User: The target is phosphinothricin acetyltransferase: MSTIRFEPIEEQYLPEVLSIYNHYVEHTTVSFHTELLSLAQMRAQIINVPAHYKSYVIIEEQDAQDNSVVSNAESTPVIAGYILITPHKNKQAYDVTAEVTIYLKPGQTGKGLGGKSLTFLEQAGVASGFHVLIATVCTENANSIALFERYGYEKCAHFREVGYKFGRRLDIASYQKIIG
The starting binder is a 94-residue minibinder: SKEEKELEEVDVRLQIIELSIKELKPGRSEEGFRIVNLLYEAVKELPKTAKKFEGRIDEVIKKAKNYAKKIEDKKLKEKTLKRLEETIEIMDNN

Backbone model:
Amino acid sequence: MSTIRFEPIEEQYLPEVLSIYNHYVEHTTVSFHTELLSLAQMRAQIINVPAHYKSYVIIEEQDAQDNSVVSNAESTPVIAGYILITPHKNKQAYDVTAEVTIYLKPGQTGKGLGGKSLTFLEQAGVASGFHVLIATVCTENANSIALFERYGYEKCAHFREVGYKFGRRLDIASYQKIIG
Amino acid sequence: SKEEKELEEVDVRLQIIELSIKELKPGRSEEGFRIVNLLYEAVKELPKTAKKFEGRIDEVIKKAKNYAKKIEDKKLKEKTLKRLEETIEIMDNN
């Protein structure tokens, strides 16, 4: 059996966080970047940010349930994804609003990690003093939309054809939850 | 199972509370109150099968008390300590 632990993203995790993100850049419309990010670009987005914007890795551990198969001191955690609270817009009146994002490692979907991640992010947002959380997704991402709606987010915007990737025009939709 | 999912949700909520109190800096007293309030709400919603979390909750309460005693704003300090006392009362009644 496995357990889920959240840890703040630190430098040691950045190579794997980058690998997860660049998978989505290369293969999906989950990310609207069209060129792979460098480690330096990822560091700037994750580490070099004001303190109330948070980032965490999702760690799946195989050791905690009664009988560790490896000694607890030497367990190697598996990173299942990462999650973010980031700025909404660069104007002070927006400082009460943050955006939330969940990136699961390929193969880690369908395990309830999205819901646990949203619970964690919402509580982190409350602790940081945010009033509104926003999720913005490509309209092709039905699974993310269903997840946010299940957790009480309401659609608040639809932007038609604002993106272009893989030779086609893409829509985004934004979903919001008032938390504070 | 249903009970396992309830315990997992409690664990997730405690994890962010534990991380937040660990990283809470001096002078961030409004954040301190928000963290204490998150703990209070988590404890109010504890399932009966969550007895295994009592040690983790007690440790958070201990850290939060130490922080709250150092809050300079007298009104906020009293508000935060009162919310902690309410949390302790719920734990004692379970």
């Amino acid at each position: 059996m496995s357990t889920i632990r959240f840890e703040p993203i630190e430098e040691q995790y950045l190579p794997e966080v980058l690998s997860i993100y660049n998978h989505y850049v290369e293969h999906t419309t989950v990310s609207f970047h069209t060129e792979l990010l460098s480690l330096a670009q990822m560091r700037a987005q994750i580490i070099n940010v004001p303190a109330h914007y948070k980032s965490y890795v999702i760690i799946e551990e195989q050791d905690a349930q009664d009988n560790s198969v490896v000694s607890n001191a030497e367990s190697t955690p598996v990173i299942a994804g990462y999650i973010l609270i980031t700025p909404h817009k660069n104007k002070q009146a927006y400082d009460v609003t943050a955006e939330v994002t969940i990136y699961l490692k390929p193969g880690q979907t369908g395990k309830g990690l999205g819901g646990k991640s949203l619970t964690f992010l919402e509580q982190a947002g409350v602790a940081s003093g945010f009033h509104v959380l926003i999720a913005t997704v490509c309209t092709e991402n039905a699974n993310s939309i269903a997840l946010f709606e299940r957790y009480g987010y309401e659609k608040c915007a639809h932007f038609r054809e604002v993106g272009y990737k893989f030779g086609r025009r893409l829509d985004i939709a934004s979903y919001q939850k008032i938390i504070g | 199972s249903k009970e396992e999912k309830e315990l997992e949700e409690v664990d997730v909520r405690l994890q962010i509370i534990e991380l937040s109190i660990k990283e809470l800096k001096p002078g961030r007293s409004e954040e301190g109150f928000r963290i204490v309030n998150l703990l209070y709400e988590a404890v109010k919603e504890l399932p009966k099968t969550a007895k295994k979390f009592e040690g983790r909750i007690d440790e958070v309460i201990k850290k939060a008390k130490n922080y709250a005693k150092k809050i300079e704003d007298k009104k906020l300090k009293e508000k935060t300590l009162k919310r902690l006392e309410e949390t302790i009362e719920i734990m004692d009644n379970n």
Where do they meet?

Expert: The binder's first two helices lie against the target's helical stretch from K116 to A127 and neighboring strand residues, including I4, F6 and Y56. Every effect described here comes from scoring a computationally predicted interface, and none is confirmed by experiment.

User: The first step combines Q15N and L19Y. Binder Q15 hydrogen-bonds to the backbone of target I4 and F6, while L19 rests against F6, Y56 and F120. What happens?

Expert: The pair is predicted to weaken binding greatly. N15 keeps the F6 bond and touches F120 but misses I4, and Y19 leaves the aromatic cluster for target E7 and P8. Either loss could be responsible.

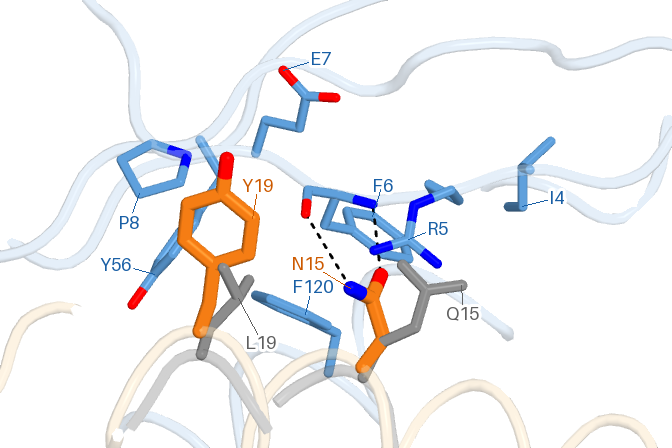
Q15N and L19Y near target I4, F6, Y56 and F120, with old side chains gray, new ones orange and target residues blue. In every panel, a dashed line is a polar contact in that particular model; only those that persist from model to model count as bonds in the text.

User: What about E8Y with L19F? Binder E8 forms a salt bridge with target K116, and L19 meets those three aromatics.

Expert: This variant is inferior by the score. Y8 touches target T119 and bonds to the K116 backbone, but cannot form the salt bridge. F19 keeps F6 but trades Y56 and F120 for E7 and P8, suggesting that a ring fits poorly here.

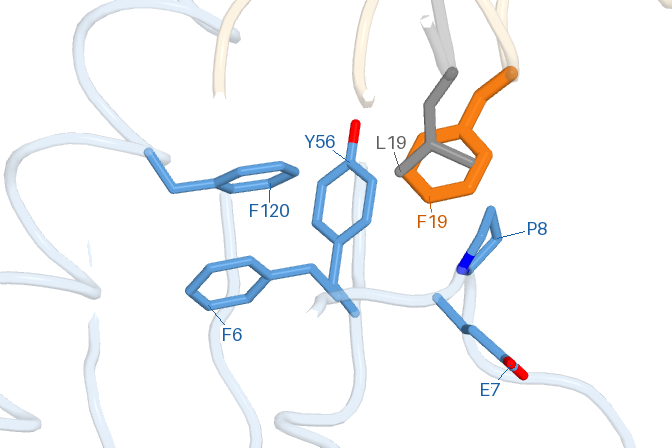
L19F beside target F6, P8, Y56 and F120.

User: And I16L with G32A? Binder I16 touches target F120, Q123 and A124, while G32 has no steady contact.

Expert: The modelled interaction gets stronger, and this becomes the working design. L16 keeps the same partners, A32 still has none, and binder R13 now reaches target Q123. Both new residues suit a helix better, which may help, though their contributions cannot be separated.

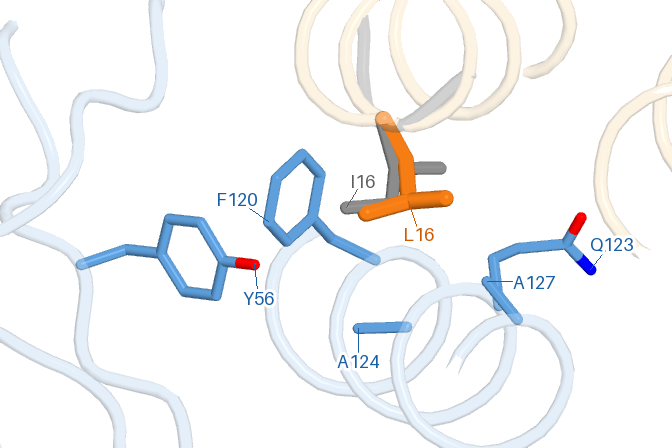
I16L facing target F120, Q123 and A124.

User: Next come R13Y and R34N. Binder R13 lies on target T119 and Q123. R34 bonds to the backbone of V126 and A127 and leans on A127 and G129.

Expert: Expect a much weaker binder. Y13 retains both partners, but N34 reaches only A127. Arginine's length and positive charge probably suit the backbone carbonyls at the end of the target helix, although R13Y may share the blame.

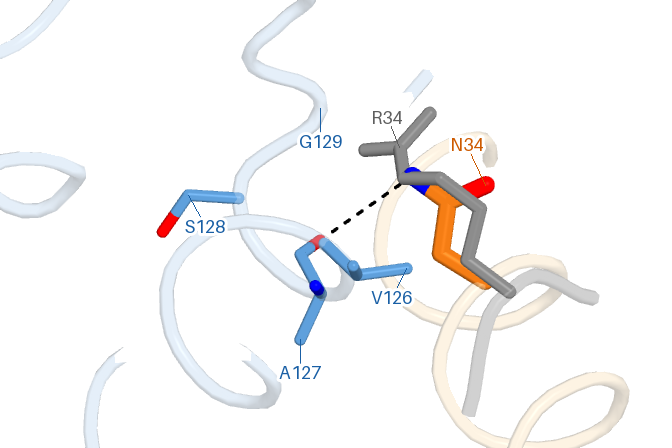
R34N near target V126, A127 and G129.

User: How does L16T fare, given that binder L16 sits against target F120, Q123 and A124?

Expert: It is predicted to bind more weakly. T16 touches the same residues, so the contacts don't explain it. Threonine is polar and branches next to the backbone, which may suit this helical position poorly.

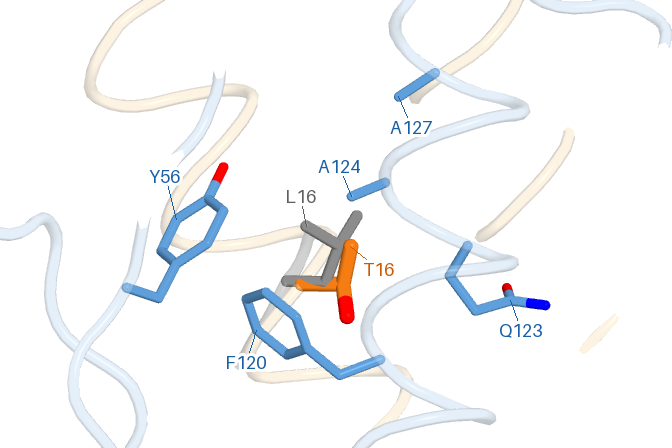
L16T beside target F120, Q123 and A124.

User: Suppose L16H changes that same spot, together with E31N, where the binder's glutamate only grazes target A127?

Expert: The modelled interaction gets far weaker. Both positions keep their partners, yet binder R34 loses its backbone bonds to V126 and A127. A polar ring at 16 might disturb the fit, but neither edit is tested alone.

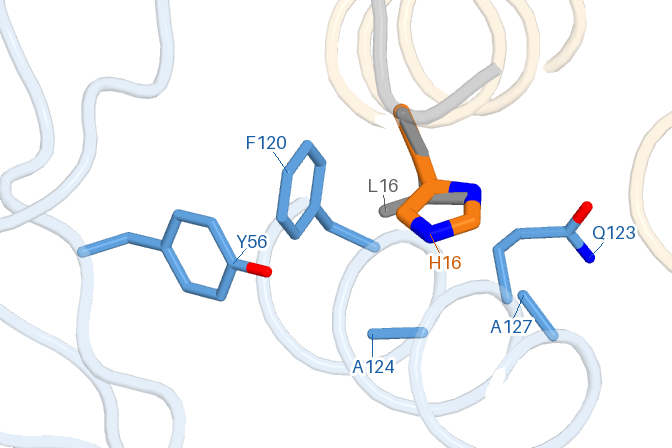
L16H with target F120, Q123 and A124.

User: What does R13H do, replacing the binder arginine that lies across target T119 and Q123?

Expert: It is predicted to weaken binding. H13 reaches only Q123, and binder R34 loses its bond to V126. Histidine may be too short to span both target residues.

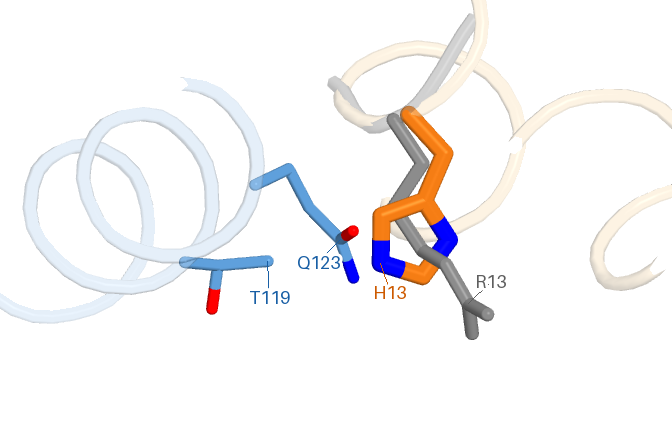
R13H next to target T119 and Q123.

User: Consider L16V with I35Y. Binder L16 contacts target F120, Q123 and A124, and I35 merely brushes A127.

Expert: By the score, the result is far inferior. V16 keeps its partners and Y35 settles on A127, but binder V12 loses F6 and K116, and R34 loses its V126 bond. Valine's branching or tyrosine's bulk could be shifting the helices.

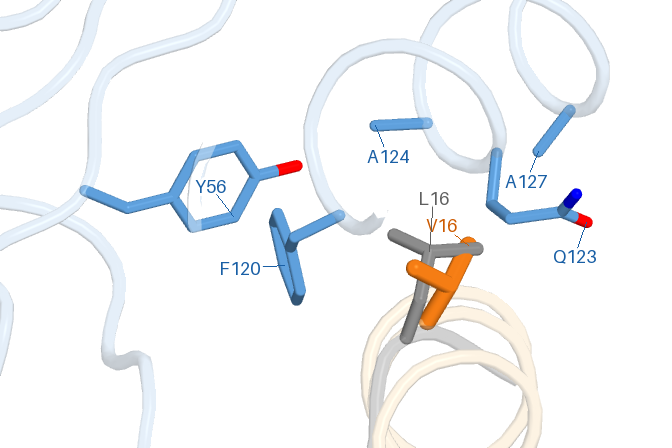
L16V against target F120, Q123 and A124.

User: And L19A with L38H? In the working design, L19 touches target P8, Y56 and F120, while L38 covers Q123, V126 and A127.

Expert: Predicted binding weakens sharply. The binder can no longer be placed reliably, so its new contacts are unknown. Removing a hydrophobic contact from each helix plausibly costs too much.

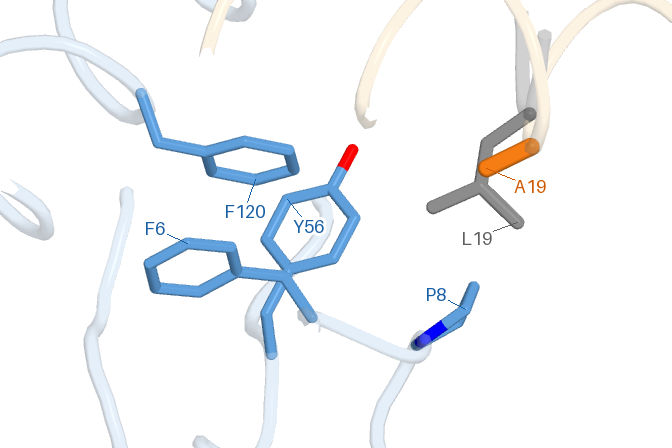
L19A near target F6, P8, Y56 and F120.

User: What if I35T accompanies L38S, changing the binder's glancing contact with target A127 and its leucine on Q123, V126 and A127?

Expert: This is expected to be a far weaker binder, again without a trustworthy arrangement. Both edits make the side chain smaller and more polar, probably leaving the target's V126 and A127 poorly covered.

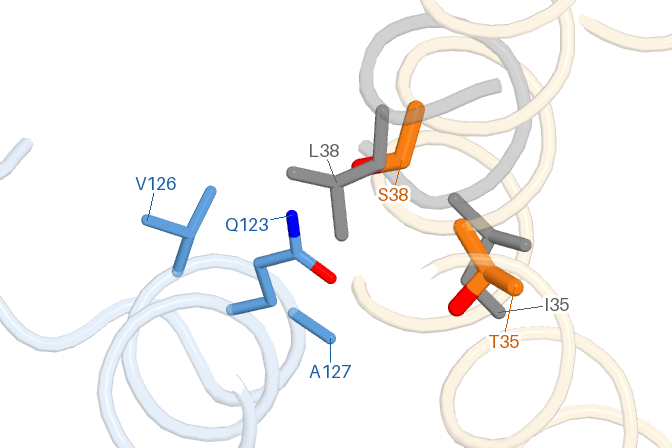
L38S and I35T near target Q123, V126 and A127.

User: How about L38W alone, where the leucine meets those same three target residues?

Expert: The modelled interaction becomes much weaker, and the binder's position is uncertain. Tryptophan is probably too bulky, so size seems to matter here as well as hydrophobicity.

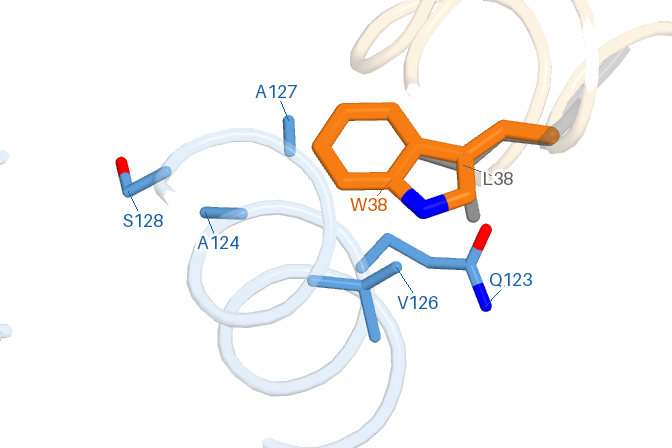
L38W laid onto the earlier design's pose, beside target Q123, V126 and A127.

User: What follows from L16A, which trims the binder side chain touching target F120, Q123 and A124?

Expert: It is predicted to bind more tightly and becomes the working design, still carrying G32A. A16 keeps F120 and Q123 but gives up A124, while binder Q15 gains contact with F120. A small, helix-favoring residue may let the helix seat more snugly.

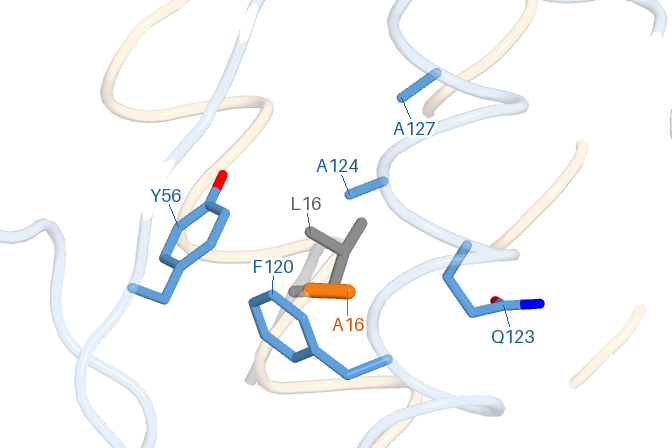
L16A facing target F120, Q123 and A124.

User: Then A16K, replacing the alanine against target F120 and Q123?

Expert: It is far inferior by the score, and no dependable complex emerges. Lysine also favors helices, so the likely problem is fitting a long, charged side chain against F120.

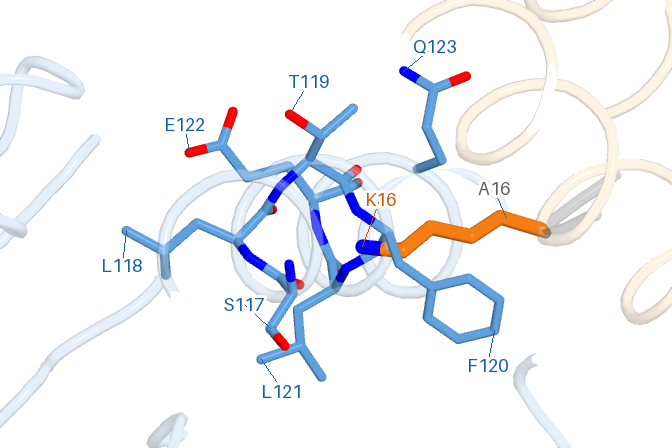
A16K laid onto the earlier design's pose, near target T119, F120 and Q123.

User: What about R34T? That binder arginine still bonds to the backbone of target V126 and A127 and touches G129.

Expert: The edit is predicted to weaken binding. T34 rests on V126 and A127 but makes neither hydrogen bond, and a new bond between binder E23 and target Y56 does not compensate. Arginine's reach to the backbone appears to matter.

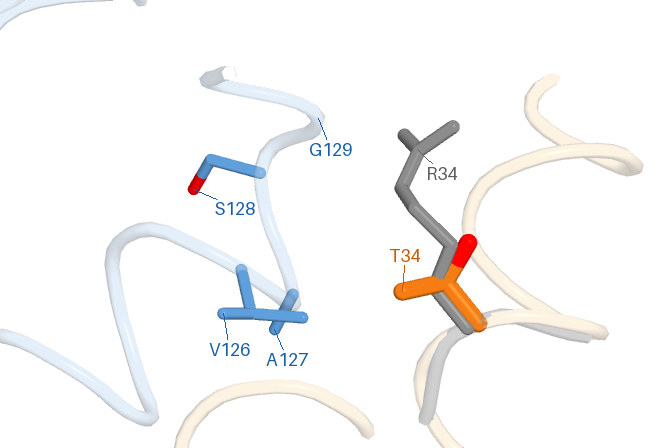
R34T beside target V126, A127 and G129.

User: And E4N, where the binder's glutamate just skims target M1?

Expert: The score is essentially unchanged, so the working design stays. N4 has no steady contact, consistent with a peripheral position.

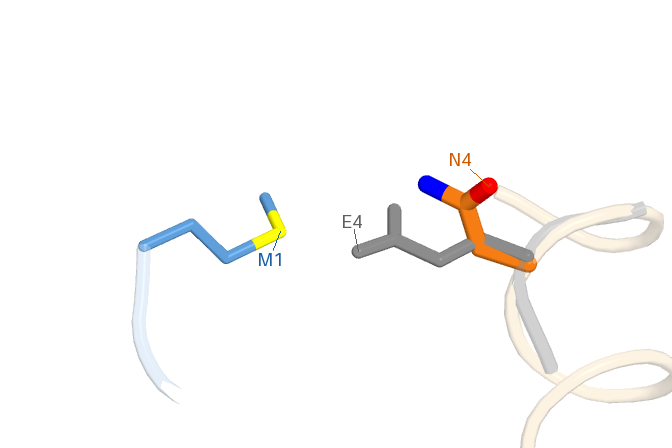
E4N near target M1.

User: Which design comes out best overall?

Expert: The one carrying I16A and G32A relative to the start: SKEEKELEEVDVRLQAIELSIKELKPGRSEEAFRIVNLLYEAVKELPKTAKKFEGRIDEVIKKAKNYAKKIEDKKLKEKTLKRLEETIEIMDNN
Its interface is modelled with confidence, and it is predicted to bind much more tightly than the starting design.

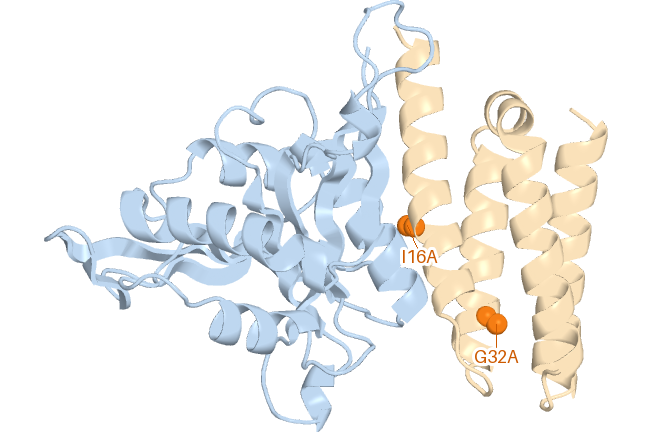
The final complex, with the target pale blue, the binder pale orange and side chains that differ from the start as orange spheres.

User: So what does this target want from a binder?

Expert: The predictions favor modestly sized nonpolar residues around target F120, with binder V12 beside it, alanine at 16, and L19 reaching F6, P8 and Y56. On the second helix, they favor L38 against V126 and A127.

Long polar side chains complete the interface: binder R13 spans target T119 and Q123, and R34 bonds to the backbone at the helix's end. E8 pairs with target K116 and Q15 bonds to the I4 and F6 backbone, though these two, like L19 and A32, are only tested in paired edits.

The predictions argue against lysine or threonine at 16, tryptophan at 38, histidine at 13 and shorter residues at 34. Less directly, they discourage histidine or valine at 16, rings or alanine at 19, and polar residues at 38.